The binder covered an extended, mostly helical surface of an ESAT-6-like protein from Chloroflexota, where leucine, methionine and aromatic side chains lay among polar and charged residues. It was a 64-residue minibinder with two helices joined by a loop. All structures and binding effects were evaluated in silico, and none was measured.

Target sequence: MMGDLESLMKNNIQADYEILEEAARLFYRQSDDLDQLRRRMIKCMEALEHNGWWGKGADAFYREMDLHVLPTLRRLIDALGSAGWTTRKSADIFADAEDEASDFFRLKK

Starting binder sequence: MLEEIEEANKGLNKLLEIQKEAFPDDPDGDDVKKVIKEILAKLKETRKVIIDPSELKKELKEED

Predicted starting complex, target first:
Amino acid sequence: MMGDLESLMKNNIQADYEILEEAARLFYRQSDDLDQLRRRMIKCMEALEHNGWWGKGADAFYREMDLHVLPTLRRLIDALGSAGWTTRKSADIFADAEDEASDFFRLKK
Amino acid sequence: MLEEIEEANKGLNKLLEIQKEAFPDDPDGDDVKKVIKEILAKLKETRKVIIDPSELKKELKEED
């Protein structure tokens, strides 16, 4: 009976860890992919400026990019990276709990 | 994070409208338009990641 409970607890903790680790990986992936795209957009914008994209329409484009779009993307990229880190720390906590639970049951009986 | 995704979507769509009106036949603008559309598509994936991990975490807690 107690062996069945220990096995169920290990399976639940392992499933939580695996899902949290996958979520952390996905958050980091989204953050990295968005940052690469942000950098690509900046390079495209610099190429347009170099090739003489100027005027009122160009000014409006560059201003919206610099004042709104790029800062918002940076905040999102940072938030996704923080979510990945926090989720991985939670996964580590569950992994540590699995080790403690295994030792606890072994020592008890 | 969902609010930042919505603000980014608004800004990126505004950039597409500005580009269309300011540079309607400029082939150099096609590269910028392509990148903006790739970011819009990636933001849809990012929204799914935010929602899906939360549902998976709920599923793990269903045995409470």

Substitutions always refer to the binder. Each variant was built on the running best, initially the starting design, and compared with it.

P53G replaced a helix 2 proline that rested against target A23. Predicted affinity increased, and the variant became the running best. G53 only grazed target F27, but binder E45 gained a hydrogen bond and packing with target Q30, and binder E7 met target T72. Removing a rigid proline may have let the helix settle more favorably, since glycine itself offered little contact.

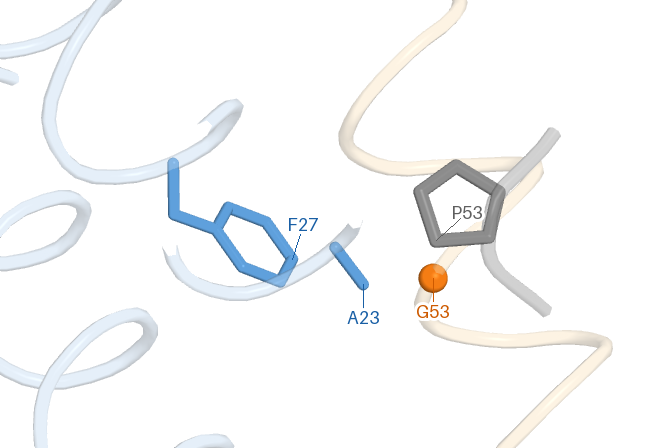
P53G beside target A23 and F27, with the old side chain in gray, the new residue in orange and target residues in blue. In every panel, a dashed line is a polar contact in that particular model; the text follows the consensus of the predictions, so the two can differ.

M1Y altered the N-terminal methionine, which lay across target L76, A79, L80 and A83. Against the running best, the variant lost heavily on predicted affinity and was dropped. Y1 kept only the two alanines, and the contacts recently gained by binder E7 and E45 disappeared, although binder E38 picked up target L37. A flexible methionine probably fitted between the leucines better than a rigid ring could.

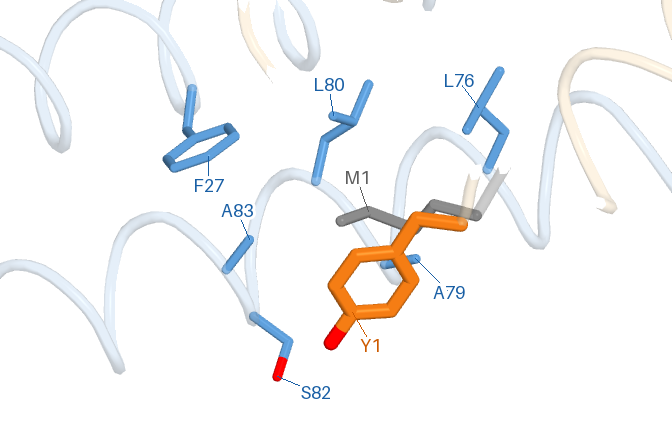
M1Y with target L76, A79, L80 and A83.

P24L+V32M changed a loop proline with no steady target contact and a helix 2 valine that touched target C44, L48 and F61. Set against the running best, its modelled binding was superior, and both substitutions were carried forward. L24 reached target W53, while M32 kept the valine's partners and added target M41, M45 and M65; binder E7 lost its packing against target T72. Both new side chains plausibly buried more nonpolar surface, but their contributions could not be separated.

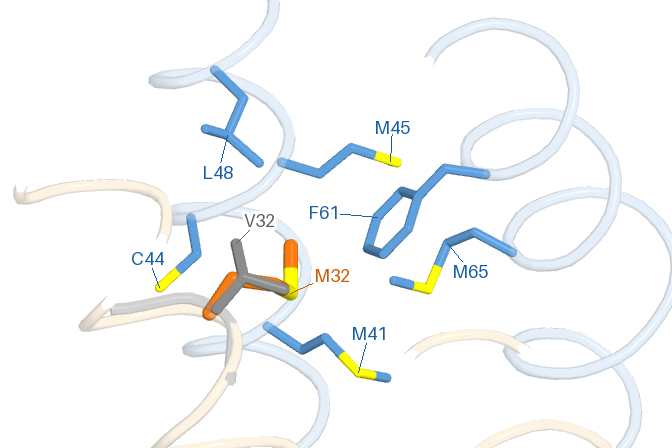
V32M among target M41, C44, M45, L48, F61 and M65.

I39L exchanged a helix 2 isoleucine, seated against target L37, M41 and L73, for its isomer. With this substitution, binding was predicted to stay about the same, and the running best was retained. L39 met the same residues, suggesting that this hydrophobic patch accepted either branching pattern.

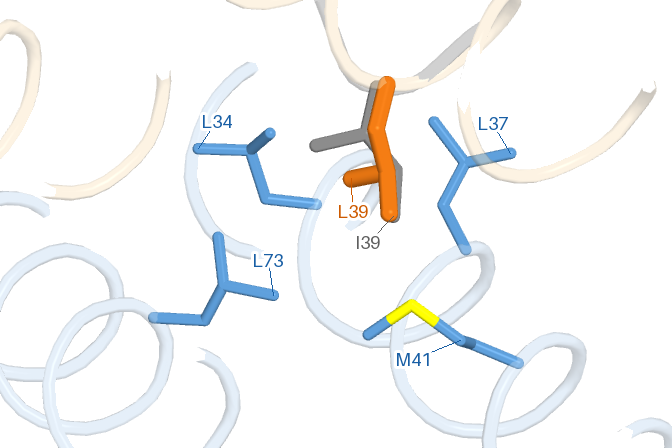
I39L with target L34, L37, M41 and L73.

E4Y+V35F placed aromatic rings at a helix 1 glutamate that touched target L76 and a helix 2 valine that touched target R40 and M41. Predicted affinity decreased relative to the running best, and the pair was discarded. Both positions kept their partners, with Y4 adding target R75 and A79 and F35 adding target C44. These extra contacts did not explain the loss, although the rings may have been too bulky to sit comfortably.

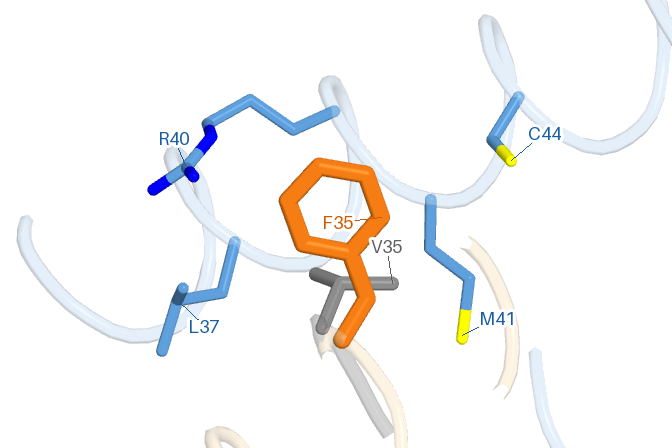
V35F with target L37, R40, M41 and C44.

I18Q+K42F also involved both helices. Binder I18 had lain against target A60 and F61, while binder K42 ran along target L34 and L37, hydrogen-bonded to target Q30 and formed a salt bridge with target D33. The variant lost to the running best by a wide margin in computed affinity and was not kept. Q18 made no stable contact, and F42 preserved the packing but neither polar interaction. The binder also shifted, rearranging the contacts near its N terminus. Loss of a hydrophobic anchor, loss of the lysine's polar bonds, or both could have been responsible.

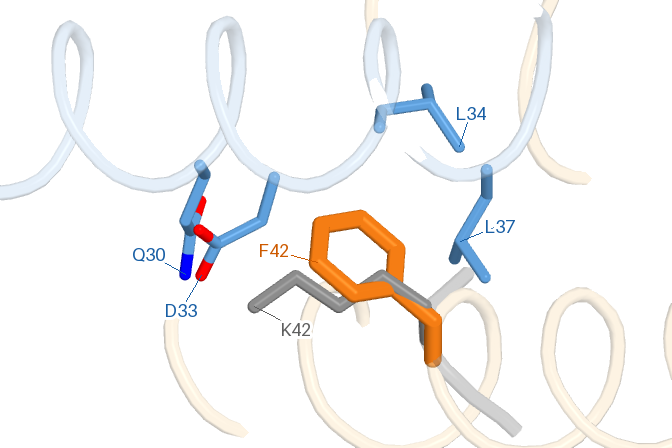
K42F with target Q30, D33, L34 and L37.

E38D shortened a helix 2 glutamate that formed a salt bridge with target R40. Its predicted binding was essentially indistinguishable from that of the running best, so E38 stayed. D38 formed the same bridge, implying that either side-chain length could bring a negative charge to the arginine.

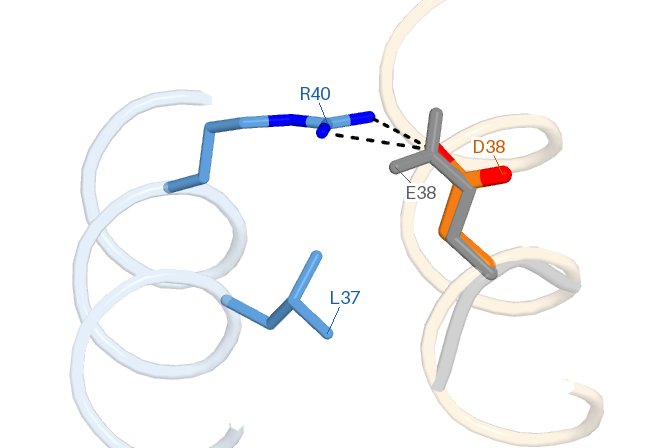
E38D with target L37 and R40.

E7N+L60T replaced a helix 1 glutamate that only brushed target T72 and a leucine near the end of helix 2 that contacted target D16 and L20. With the pair introduced, binding was expected to remain much the same, and neither was adopted. N7 was as marginal as the glutamate, and T60 had no persistent partner. The leucine's contacts therefore seemed to contribute little.

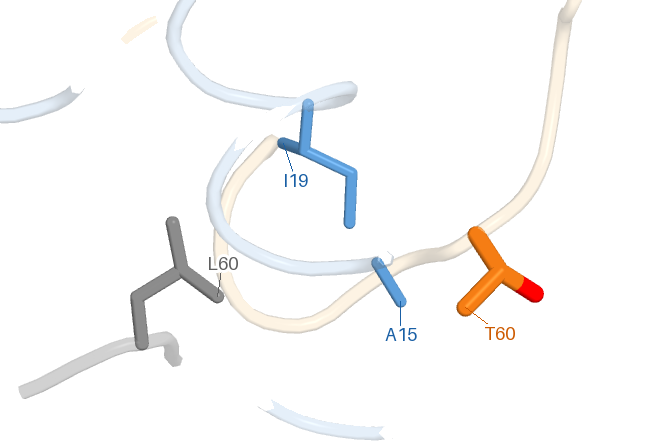
L60T near target A15 and I19, with the old binder laid onto the new pose.

I5M+L56V changed a helix 1 isoleucine lying on target L76 and a helix 2 leucine lying on target I19. Predicted affinity was maintained, leaving the running best in place. Each new residue kept the same partner, although binder T46 no longer packed against target Q30. Both sites appeared to tolerate modest changes in nonpolar shape.

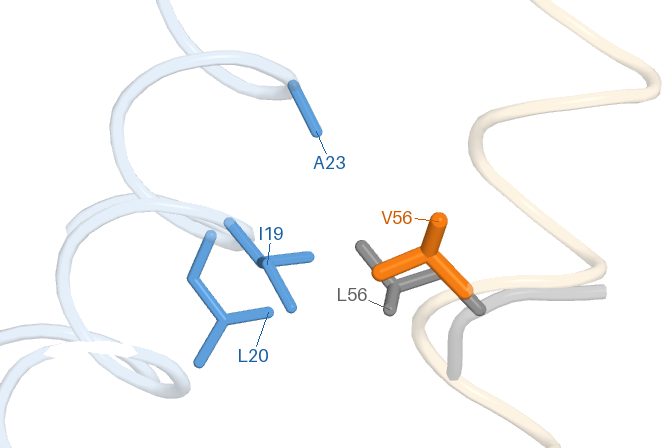
L56V with target I19, L20 and A23.

L43K+L56F replaced two helix 2 leucines, which touched target L34 and I19, respectively. Against the running best, the variant lost substantially on modelled affinity and was rejected. F56 still met target I19, but K43 left target L34 and only skimmed target L76. Binder K42 also lost its hold on target Q30, as did binder I36 on target F61. A charge placed among leucines was a likely cause, though an effect of the larger ring at binder position 56 could not be excluded.

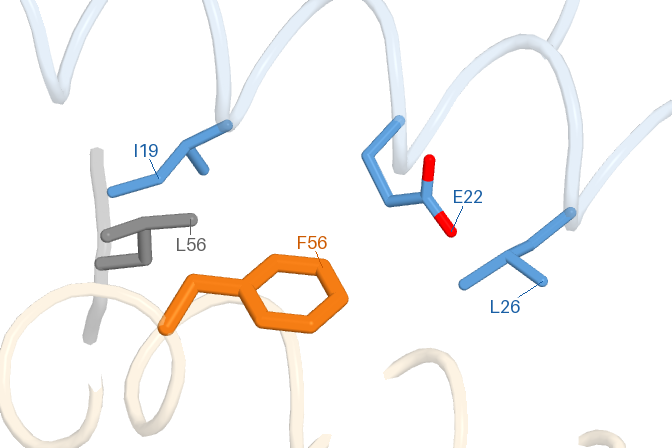
L56F near target I19, E22 and L26, with the old binder laid onto the new pose.

E45S+T46D altered adjacent helix 2 residues that both packed against and hydrogen-bonded to target Q30, with the threonine also reaching target L80. Set against the running best, its predicted binding was inferior, and it was set aside. S45 retained only the hydrogen bond, and D46 made just glancing contact with target Q30, L34 and L80. Binder K42 and L43 lost target L34 and binder M1 lost target A83, while binder E7 gained a hydrogen bond to target H68. A carboxylate probably suited the nearby leucines poorly, and the smaller serine may have added to the cost.

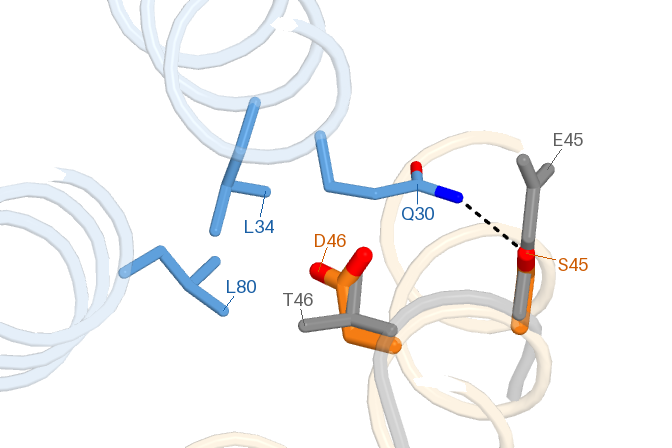
E45S+T46D with target Q30, L34 and L80.

M32V+L56Y returned the methionine spanning target M41, C44, M45, L48, F61 and M65 to valine, and replaced the leucine on target I19 with tyrosine. With these substitutions, binding was predicted to weaken, so the running best stood. V32 gave up the target methionines, whereas Y56 still touched target I19. This was consistent with a benefit from methionine's longer reach, although binder position 32 was never changed alone and the tyrosine may also have mattered.

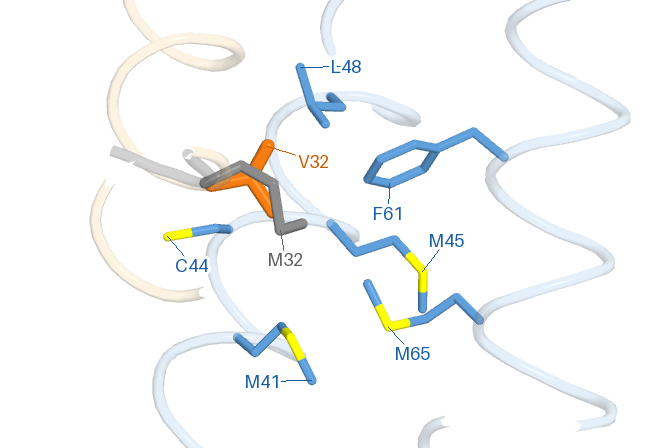
M32V among target M41, C44, M45, L48, F61 and M65.

D26S+S54N changed a loop aspartate that lightly touched target L48 and a helix 2 serine with no regular partner on the target. Computed affinity increased, and the variant became the running best. Neither S26 nor N54 made a steady target contact, so the contacts did not account for the gain. Removing a charge near a hydrophobic patch, or altering the loop's preferred shape, may have helped.

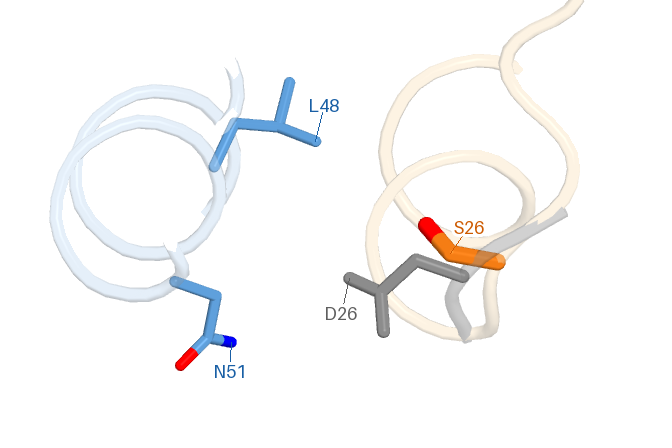
D26S near target L48 and N51.

V35A+L56I trimmed the valine on target R40 and M41 and altered the leucine that now touched target I19 and L20. The variant tied with the running best on predicted affinity and was not carried forward. A35 kept only target M41, and I56 only target I19, suggesting that the lost contacts were dispensable.

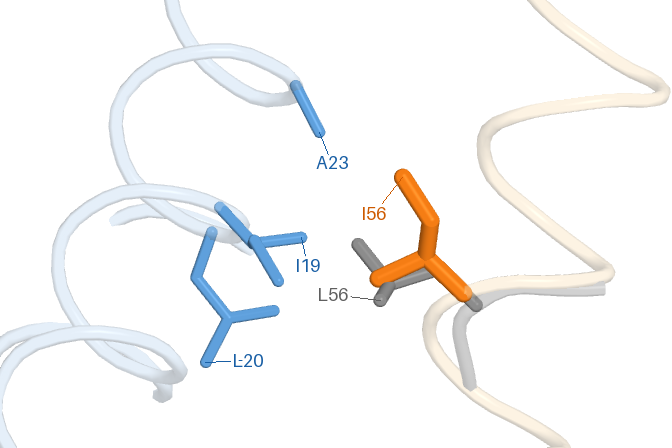
L56I with target I19, L20 and A23.

D28Q replaced an aspartate early in helix 2 that sat against target A47 and L48 and hydrogen-bonded to target N51. Its modelled binding was about equal to that of the running best, and D28 was retained. Q28 touched the same residues without the hydrogen bond. That bond was perhaps worth little, or was offset by the new packing against target N51.

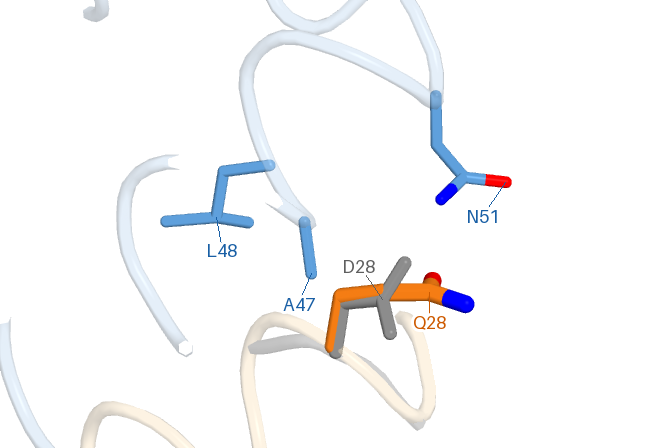
D28Q with target A47, L48 and N51.

K14H changed a helix 1 lysine that lay against target E64 and formed a salt bridge with it. With histidine introduced, binding was predicted to stay about the same, and the lysine remained. H14 kept the packing and hydrogen-bonded to the glutamate, which apparently substituted adequately for the ion pair.

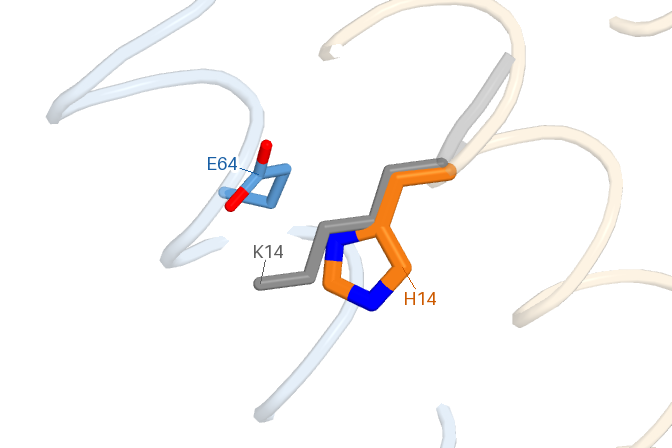
K14H with target E64.

The best design overall was P24L+D26S+V32M+P53G+S54N, whose predicted binding was far better than that of the starting design.

Final binder sequence: MLEEIEEANKGLNKLLEIQKEAFLDSPDGDDMKKVIKEILAKLKETRKVIIDGNELKKELKEED

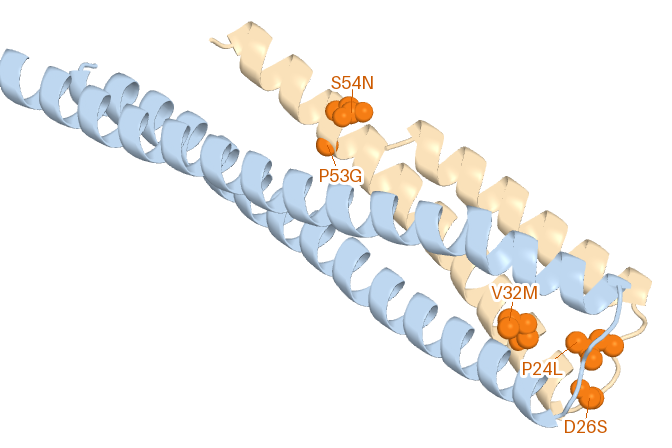
The final complex, with the target in pale blue, the binder in pale orange and the side chains that differ from the start as orange spheres.

Taken together, the predictions favored a binder with a largely aliphatic face matched to the target's hydrophobic surface. Binder M1 covered target L76, A79, L80 and A83, binder M32 reached the methionine-rich patch around target F61, and binder L24 met target W53. Binder L15, I18, I39 and L43 supplied further nonpolar packing, with leucine serving equally at position 39. The favored polar arrangement placed binder K42, E45 and T46 around target Q30, with the lysine also bridging to target D33. Either acid at binder position 38 paired with target R40, and either lysine or histidine at binder position 14 paired with target E64. Binder G53 and the S26 and N54 pair were favored despite making little direct contact.

The predictions tolerated alanine at binder position 35, valine or isoleucine at 56, and threonine at 60. They disfavored tyrosine at binder position 1, as well as variants carrying aromatic rings at 4, 35, 42 or 56, charges at 43 or 46, glutamine at 18, or a return to valine at 32. Apart from M1Y, these cautions rested on paired substitutions, so they applied most firmly to the combinations tested.